Researcher: Which surface of the target does the binder cover?

Modeller: A largely hydrophobic patch of helices and loops, edged with charged residues, on a winged helix-turn-helix transcriptional regulator from Desulfovibrionaceae. All structures and effects here are computed predictions, and real binding may differ.

Researcher: The target sequence is: MSERKMPLLREAAQVLGKDGRIFSNKMLYLALHASGKNEQDRIRRRANKLVETGEFVRVSRGQYSYNLRAAPAENAAVVTRMWRTLKTSKPGFTVQELARVSGAGYSYALKYLRALEEGGYVRRCGQQKQTALYQITNKVREQHHAFQPPSLFIDPFQKEKACLHELVGLFMQHDLHQPRVKQQVVEQCKTILNRFEEQNADVC

The starting design, a 76-residue minibinder with two helices, is: HTEEEAQAEDEAEERRLERIIRPLARQLRRAYDELIATLRASDGATPELAGKFGAFVGTTLRLFHYGTQLTEVRMR

A model of the two together, with the target as the first chain:
Amino acid sequence: MSERKMPLLREAAQVLGKDGRIFSNKMLYLALHASGKNEQDRIRRRANKLVETGEFVRVSRGQYSYNLRAAPAENAAVVTRMWRTLKTSKPGFTVQELARVSGAGYSYALKYLRALEEGGYVRRCGQQKQTALYQITNKVREQHHAFQPPSLFIDPFQKEKACLHELVGLFMQHDLHQPRVKQQVVEQCKTILNRFEEQNADVC
Amino acid sequence: HTEEEAQAEDEAEERRLERIIRPLARQLRRAYDELIATLRASDGATPELAGKFGAFVGTTLRLFHYGTQLTEVRMR
């Protein structure tokens, strides 16, 4: 089965396990709206797979911490592939060749190549019609680890992810009956809702 | 040419993501309304309240997923 649920499991675990917090299978079931036995079994199987890869670190039975260092970093993986492609490139390569060989999207490869040029890792060496031709500099040959431009990715929902983390914590508390705790739940939910209602209303 | 094609592809991807996000945002509002109503009526954690909470959290996680992609496309 094509697994579109693995990214959601990772997102849930990153929220629940923020700052090294321990999370449980029960917390995952809640966060992923998994009330049936089959859905819960699938979550446990996926969690076990992430333990095998090291992305989840099992701390006790049914309890984990999240290891961000073992998480797939989609942009970082694509960046690493583009970097490796550069190391074997011949002078006169194009953005399209970089994208094709590395498996990156064209626009992403263009953005990375422009950052590489600004950083002195590549230079233009010609043009064919309207297509720029590039070559690597010695900085690429001398540097093992991929150049990672700092502006390539920023998590736009850091605040709302923190709200969701707090919200799940509030919901797992024993005193959910108390009006003070209920109000905190409302406030955290409203903060999240406002973020996505503003995006919808922000069509000018 | 290739730069113009990339811009057109980014604009198409932006519209595709907006088509996914818009109904999810409406779903989030519905999940919020149901959760708050159930929360106010509940005396502690109940299976119904847990279900409404899960729907809100799950919808939020999907919005994070697609919203991050939309932000990335717009920054290109």

Taking that as the current lead, what do the binder mutations D43K and R62K do?

Modeller: Predicted binding is about the same. Loop position 43 only grazes target H177 with either charge. In helix 2, lysine at 62 loosens the contact arginine makes with target L8, at no evident cost.

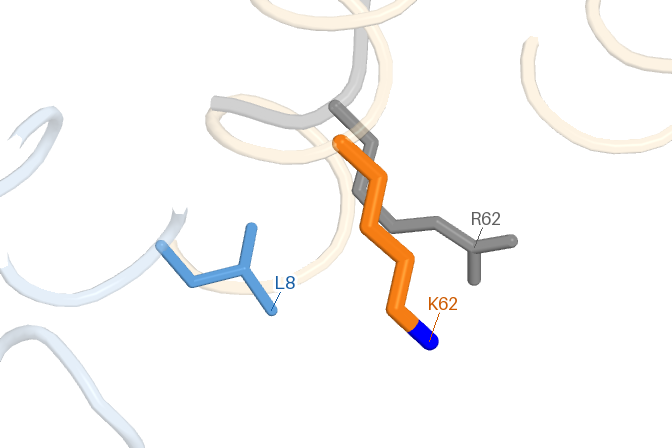
R62K beside target L8, with the old side chain gray, the new one orange and target residues blue. Dashes in these pictures mark polar contacts in a single prediction; a bond that most other predictions lack is treated as absent in the text.

Researcher: What about D10H, L39V and L63I?

Modeller: This mutant is a comparable predicted binder. In helix 1, the shorter V39 loses target L176 and V185 but keeps its backbone hydrogen bond to target K182. I63 still meets target F196, and position 10 has no stable contact either way.

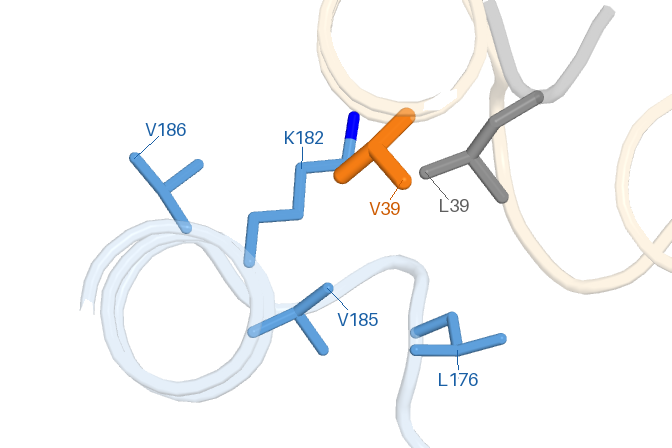
L39V with target L176, K182, V185 and V186.

Researcher: And R22L with F64W?

Modeller: They leave predicted binding much as it is. Position 22 gives up only a faint contact with target N200. In helix 2, tryptophan keeps phenylalanine's target partners, F157, E160, K161, L164 and F196, and adds V15. Binder F56, T60 and L61 lose some packing, which may offset that gain.

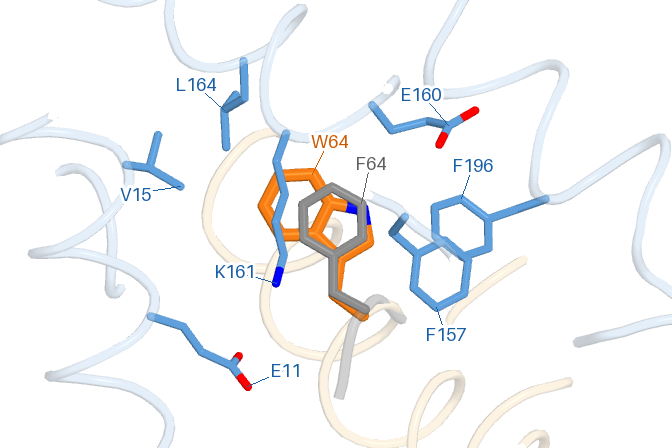
F64W among target E11, V15, F157, E160, K161, L164 and F196.

Researcher: What happens with F64R and E72R?

Modeller: The pair is predicted to improve binding, and this mutant becomes the current lead. R64 trades much of the aromatic packing for a salt bridge with target D155, while sitting near the like charge of target K161. Farther along helix 2, where E72 has no stable partner, R72 lies against target L152, F153 and I154 and hydrogen-bonds to the I154 backbone. That added reach may explain the gain, though neither mutation is isolated.

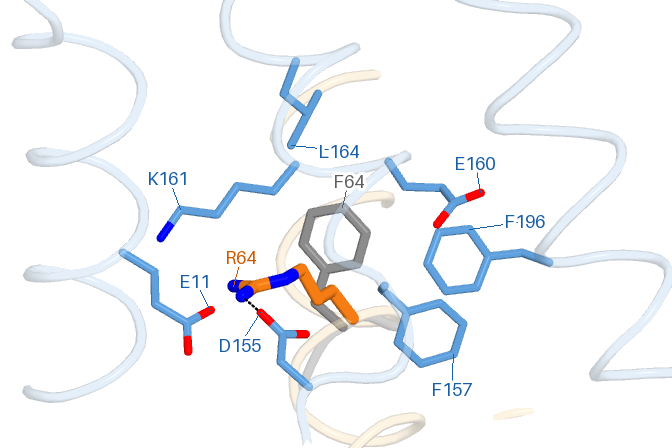
F64R among target E11, D155, F157, E160, K161, L164 and F196.

Researcher: On that lead, how do R29K, A45I and H65V fare?

Modeller: Predicted binding holds level, so they are not kept. K29 in helix 1 retains target L193 but loses the salt bridge to target E197. Perhaps in compensation, I45 in the loop settles against target L176, and V65 contacts target E11 as well as L8.

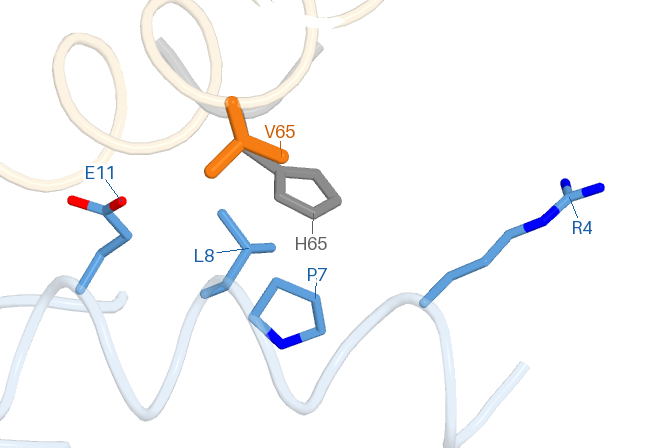
H65V near target R4, P7, L8 and E11.

Researcher: What about F53L, V57Y and R76D?

Modeller: That mutant is a poorer predicted binder and is set aside. In helix 2, F53 spans target L167, V168 and F171, whereas leucine reaches only F171. Y57 adds target V15, A31 and V168, but binder A55 and R62 lose hydrogen bonds to target H33 and L32. The terminal D76 merely brushes target K111. Lost packing at 53 and crowding at 57 are both plausible causes.

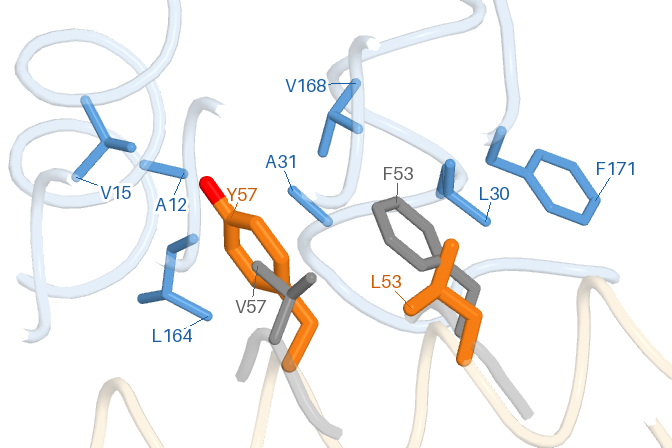
V57Y and F53L with target A12, V15, L30, A31, L164, V168 and F171.

Researcher: And A6E, F56Y and R64F?

Modeller: Together they are predicted to impair binding, so the lead stands. In helix 1, E6 loses alanine's fit against target Y106 and S107. Y56 hydrogen-bonds to the backbone of target C189 but leaves target I192; its hydroxyl may suit this nonpolar spot poorly. F64 regains broad packing while giving up the salt bridge to target D155. The separate effects cannot be told apart.

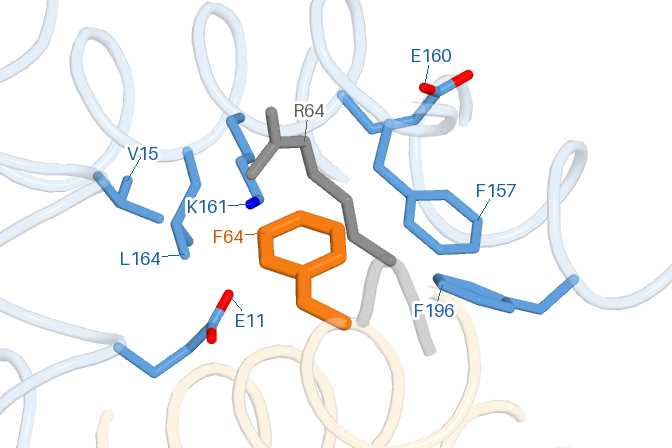
R64F with target E11, V15, F157, E160, K161, L164 and F196.

Researcher: How do D10H, R29K and S42R compare?

Modeller: They make little difference to predicted binding. H10 loses a hydrogen bond to target S107 and a salt bridge to target K111, and K29 again loses target E197, suggesting these polar links are dispensable. Loop position 42 holds target K182 through its backbone, which arginine can do as well as serine.

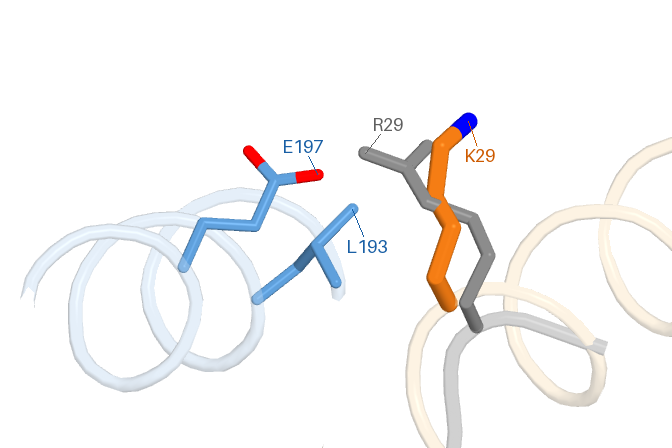
R29K beside target L193 and E197.

Researcher: What do L28Y and L70Q do?

Modeller: The result is a similar predicted binder. Tyrosine at 28 in helix 1 covers target L193 and F196 just as leucine does. Q70 sheds only glancing contacts with target Q199 and V203.

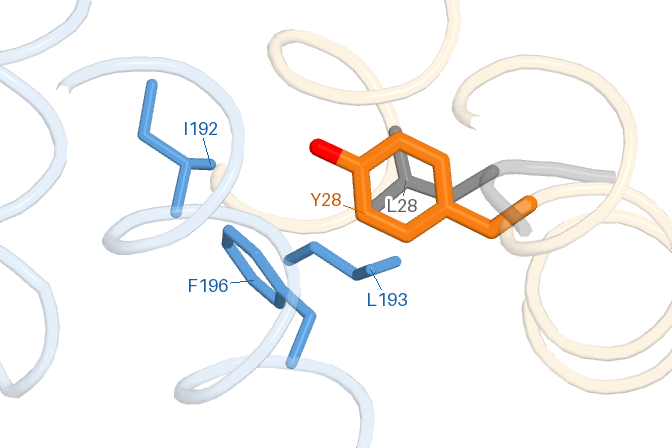
L28Y against target I192, L193 and F196.

Researcher: And V57A, G58S and R64F?

Modeller: This is a better predicted binder, and all three mutations enter the current lead. The smaller A57 rests against target A31 instead of L164. Where glycine makes only light contact, S58 meets target L32 and forms a backbone-to-backbone hydrogen bond with target A31. F64 swaps its predecessor's salt bridge for packing that includes target V15, L164 and F196. A small residue at 57 may let helix 2 sit closer, but no mutation earns sole credit, and R64F also appears in a poorer mutant.

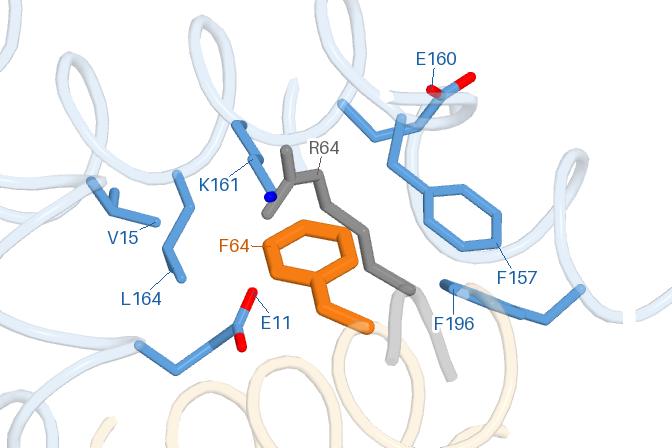
R64F surrounded by target E11, V15, F157, E160, K161, L164 and F196.

Researcher: From there, what about F53L with R62L?

Modeller: They are predicted to impair binding severely and are dropped. L53 keeps target L167 and F171 but loses L30, L164 and V168. L62 loses arginine's contact with target L8 and its salt bridge to target E3. The binder shifts position, and its A57 and S58 come away from target A31 and L32. Both mutants carrying F53L fare worse, which suggests the large ring matters, though that mutation never appears alone.

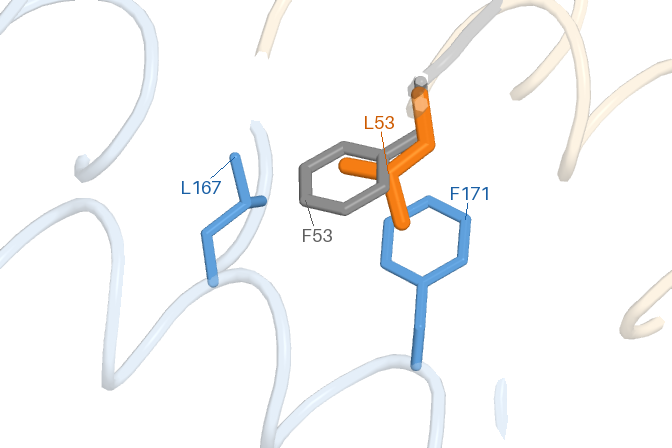
F53L with target L167 and F171, the old binder overlaid on the new pose.

Researcher: How about E18M, D43G and A45L?

Modeller: Predicted binding is essentially unchanged. M18 only skims target A201, and G43 stays at the margin near target H177 and K182. L45 reaches from the loop onto target F171 and L176, and the contacts do not explain why that brings no benefit.

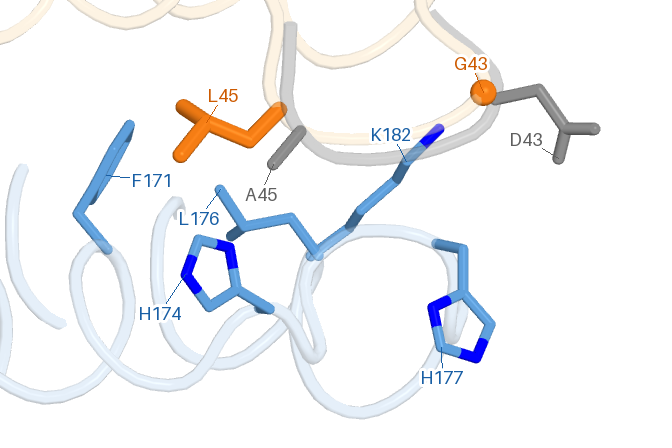
A45L and D43G near target F171, H174, L176, H177 and K182.

Researcher: What comes of L61I and Y66R?

Modeller: As a predicted binder, the mutant matches the lead. I61 keeps target E11, A12, A31 and L164 and adds L8 and L32, while R66 loses tyrosine's hydrogen bond to target E3. These helix 2 changes may cancel, or each may matter little.

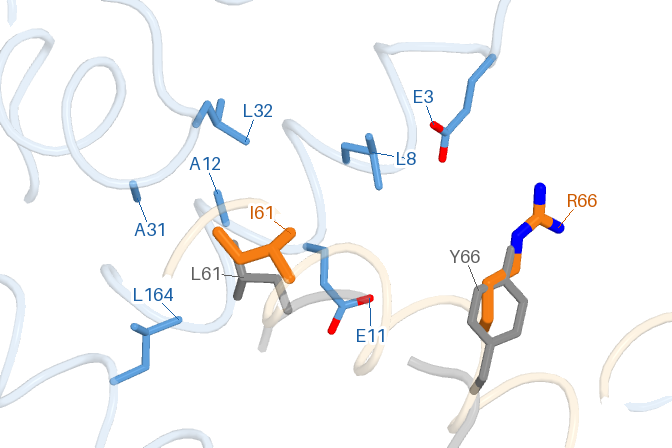
L61I and Y66R with target E3, L8, E11, A12, A31, L32 and L164.

Researcher: And A50F, T68M and L70V?

Modeller: No clear change in predicted binding follows. F50 extends from helix 2 onto target L30, F171 and L176, where alanine only grazes L30. M68 spreads beyond target P156 to F153, D155 and F157, and V70 just reaches target V203. More contact alone is apparently not enough.

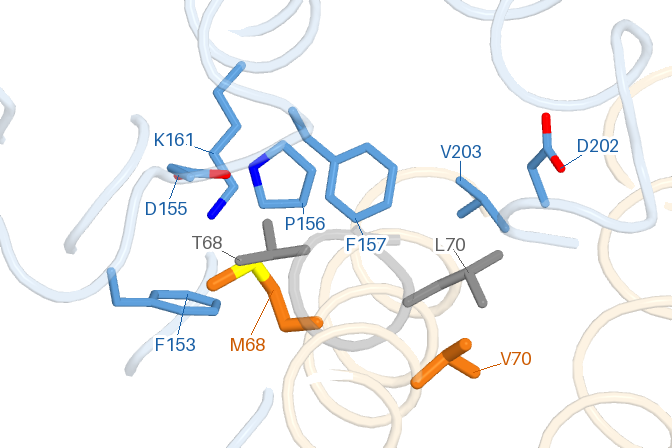
T68M and L70V near target F153, D155, P156, F157, K161, D202 and V203.

Researcher: What about H1W and L35Y?

Modeller: They are predicted neither to improve nor to impair binding appreciably. W1 exchanges a faint contact with target Q96 for packing against target G103. In helix 1, Y35 leans on target V185 and C189, where leucine hardly engages the surface. Why this yields nothing is unclear from the contacts.

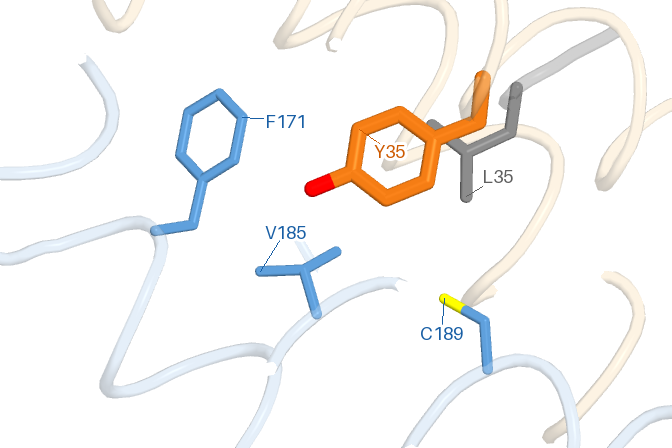
L35Y beside target F171, V185 and C189.

Researcher: Which design is best overall?

Modeller: The one carrying V57A, G58S and E72R, with position 64 back at phenylalanine. It is a far better predicted binder than the start, and its sequence is: HTEEEAQAEDEAEERRLERIIRPLARQLRRAYDELIATLRASDGATPELAGKFGAFASTTLRLFHYGTQLTRVRMR

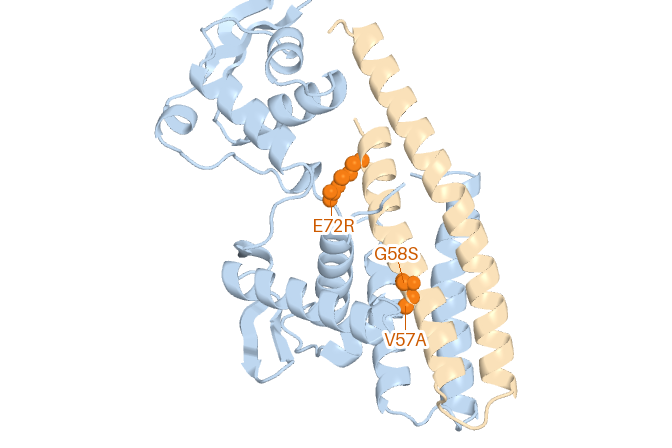
The final complex, with the target pale blue, the binder pale orange and the V57A, G58S and E72R side chains as orange spheres.

Researcher: So what does this target want from a binder?

Modeller: The predictions favor a hydrophobic face on helix 2: F53 against target L167, V168 and F171, F56 against target C189 and I192, and leucine or isoleucine at 61. They also favor small residues at 57 and 58 beside target A31 and L32, and arginine at 72 near target F153, although these are only seen in combinations. Phenylalanine packs broadly at 64, but tryptophan and arginine appear tolerated. Helix 1 supplies nonpolar support through L28, Y32, I36 and L39, along the target stretch from K182 to F196.

The predictions argue against the combinations that shrink F53 while enlarging 57 or making 62 nonpolar, and against the one that puts glutamate at 6 and tyrosine at 56. Extra hydrophobic bulk around the rim brings no predicted gain.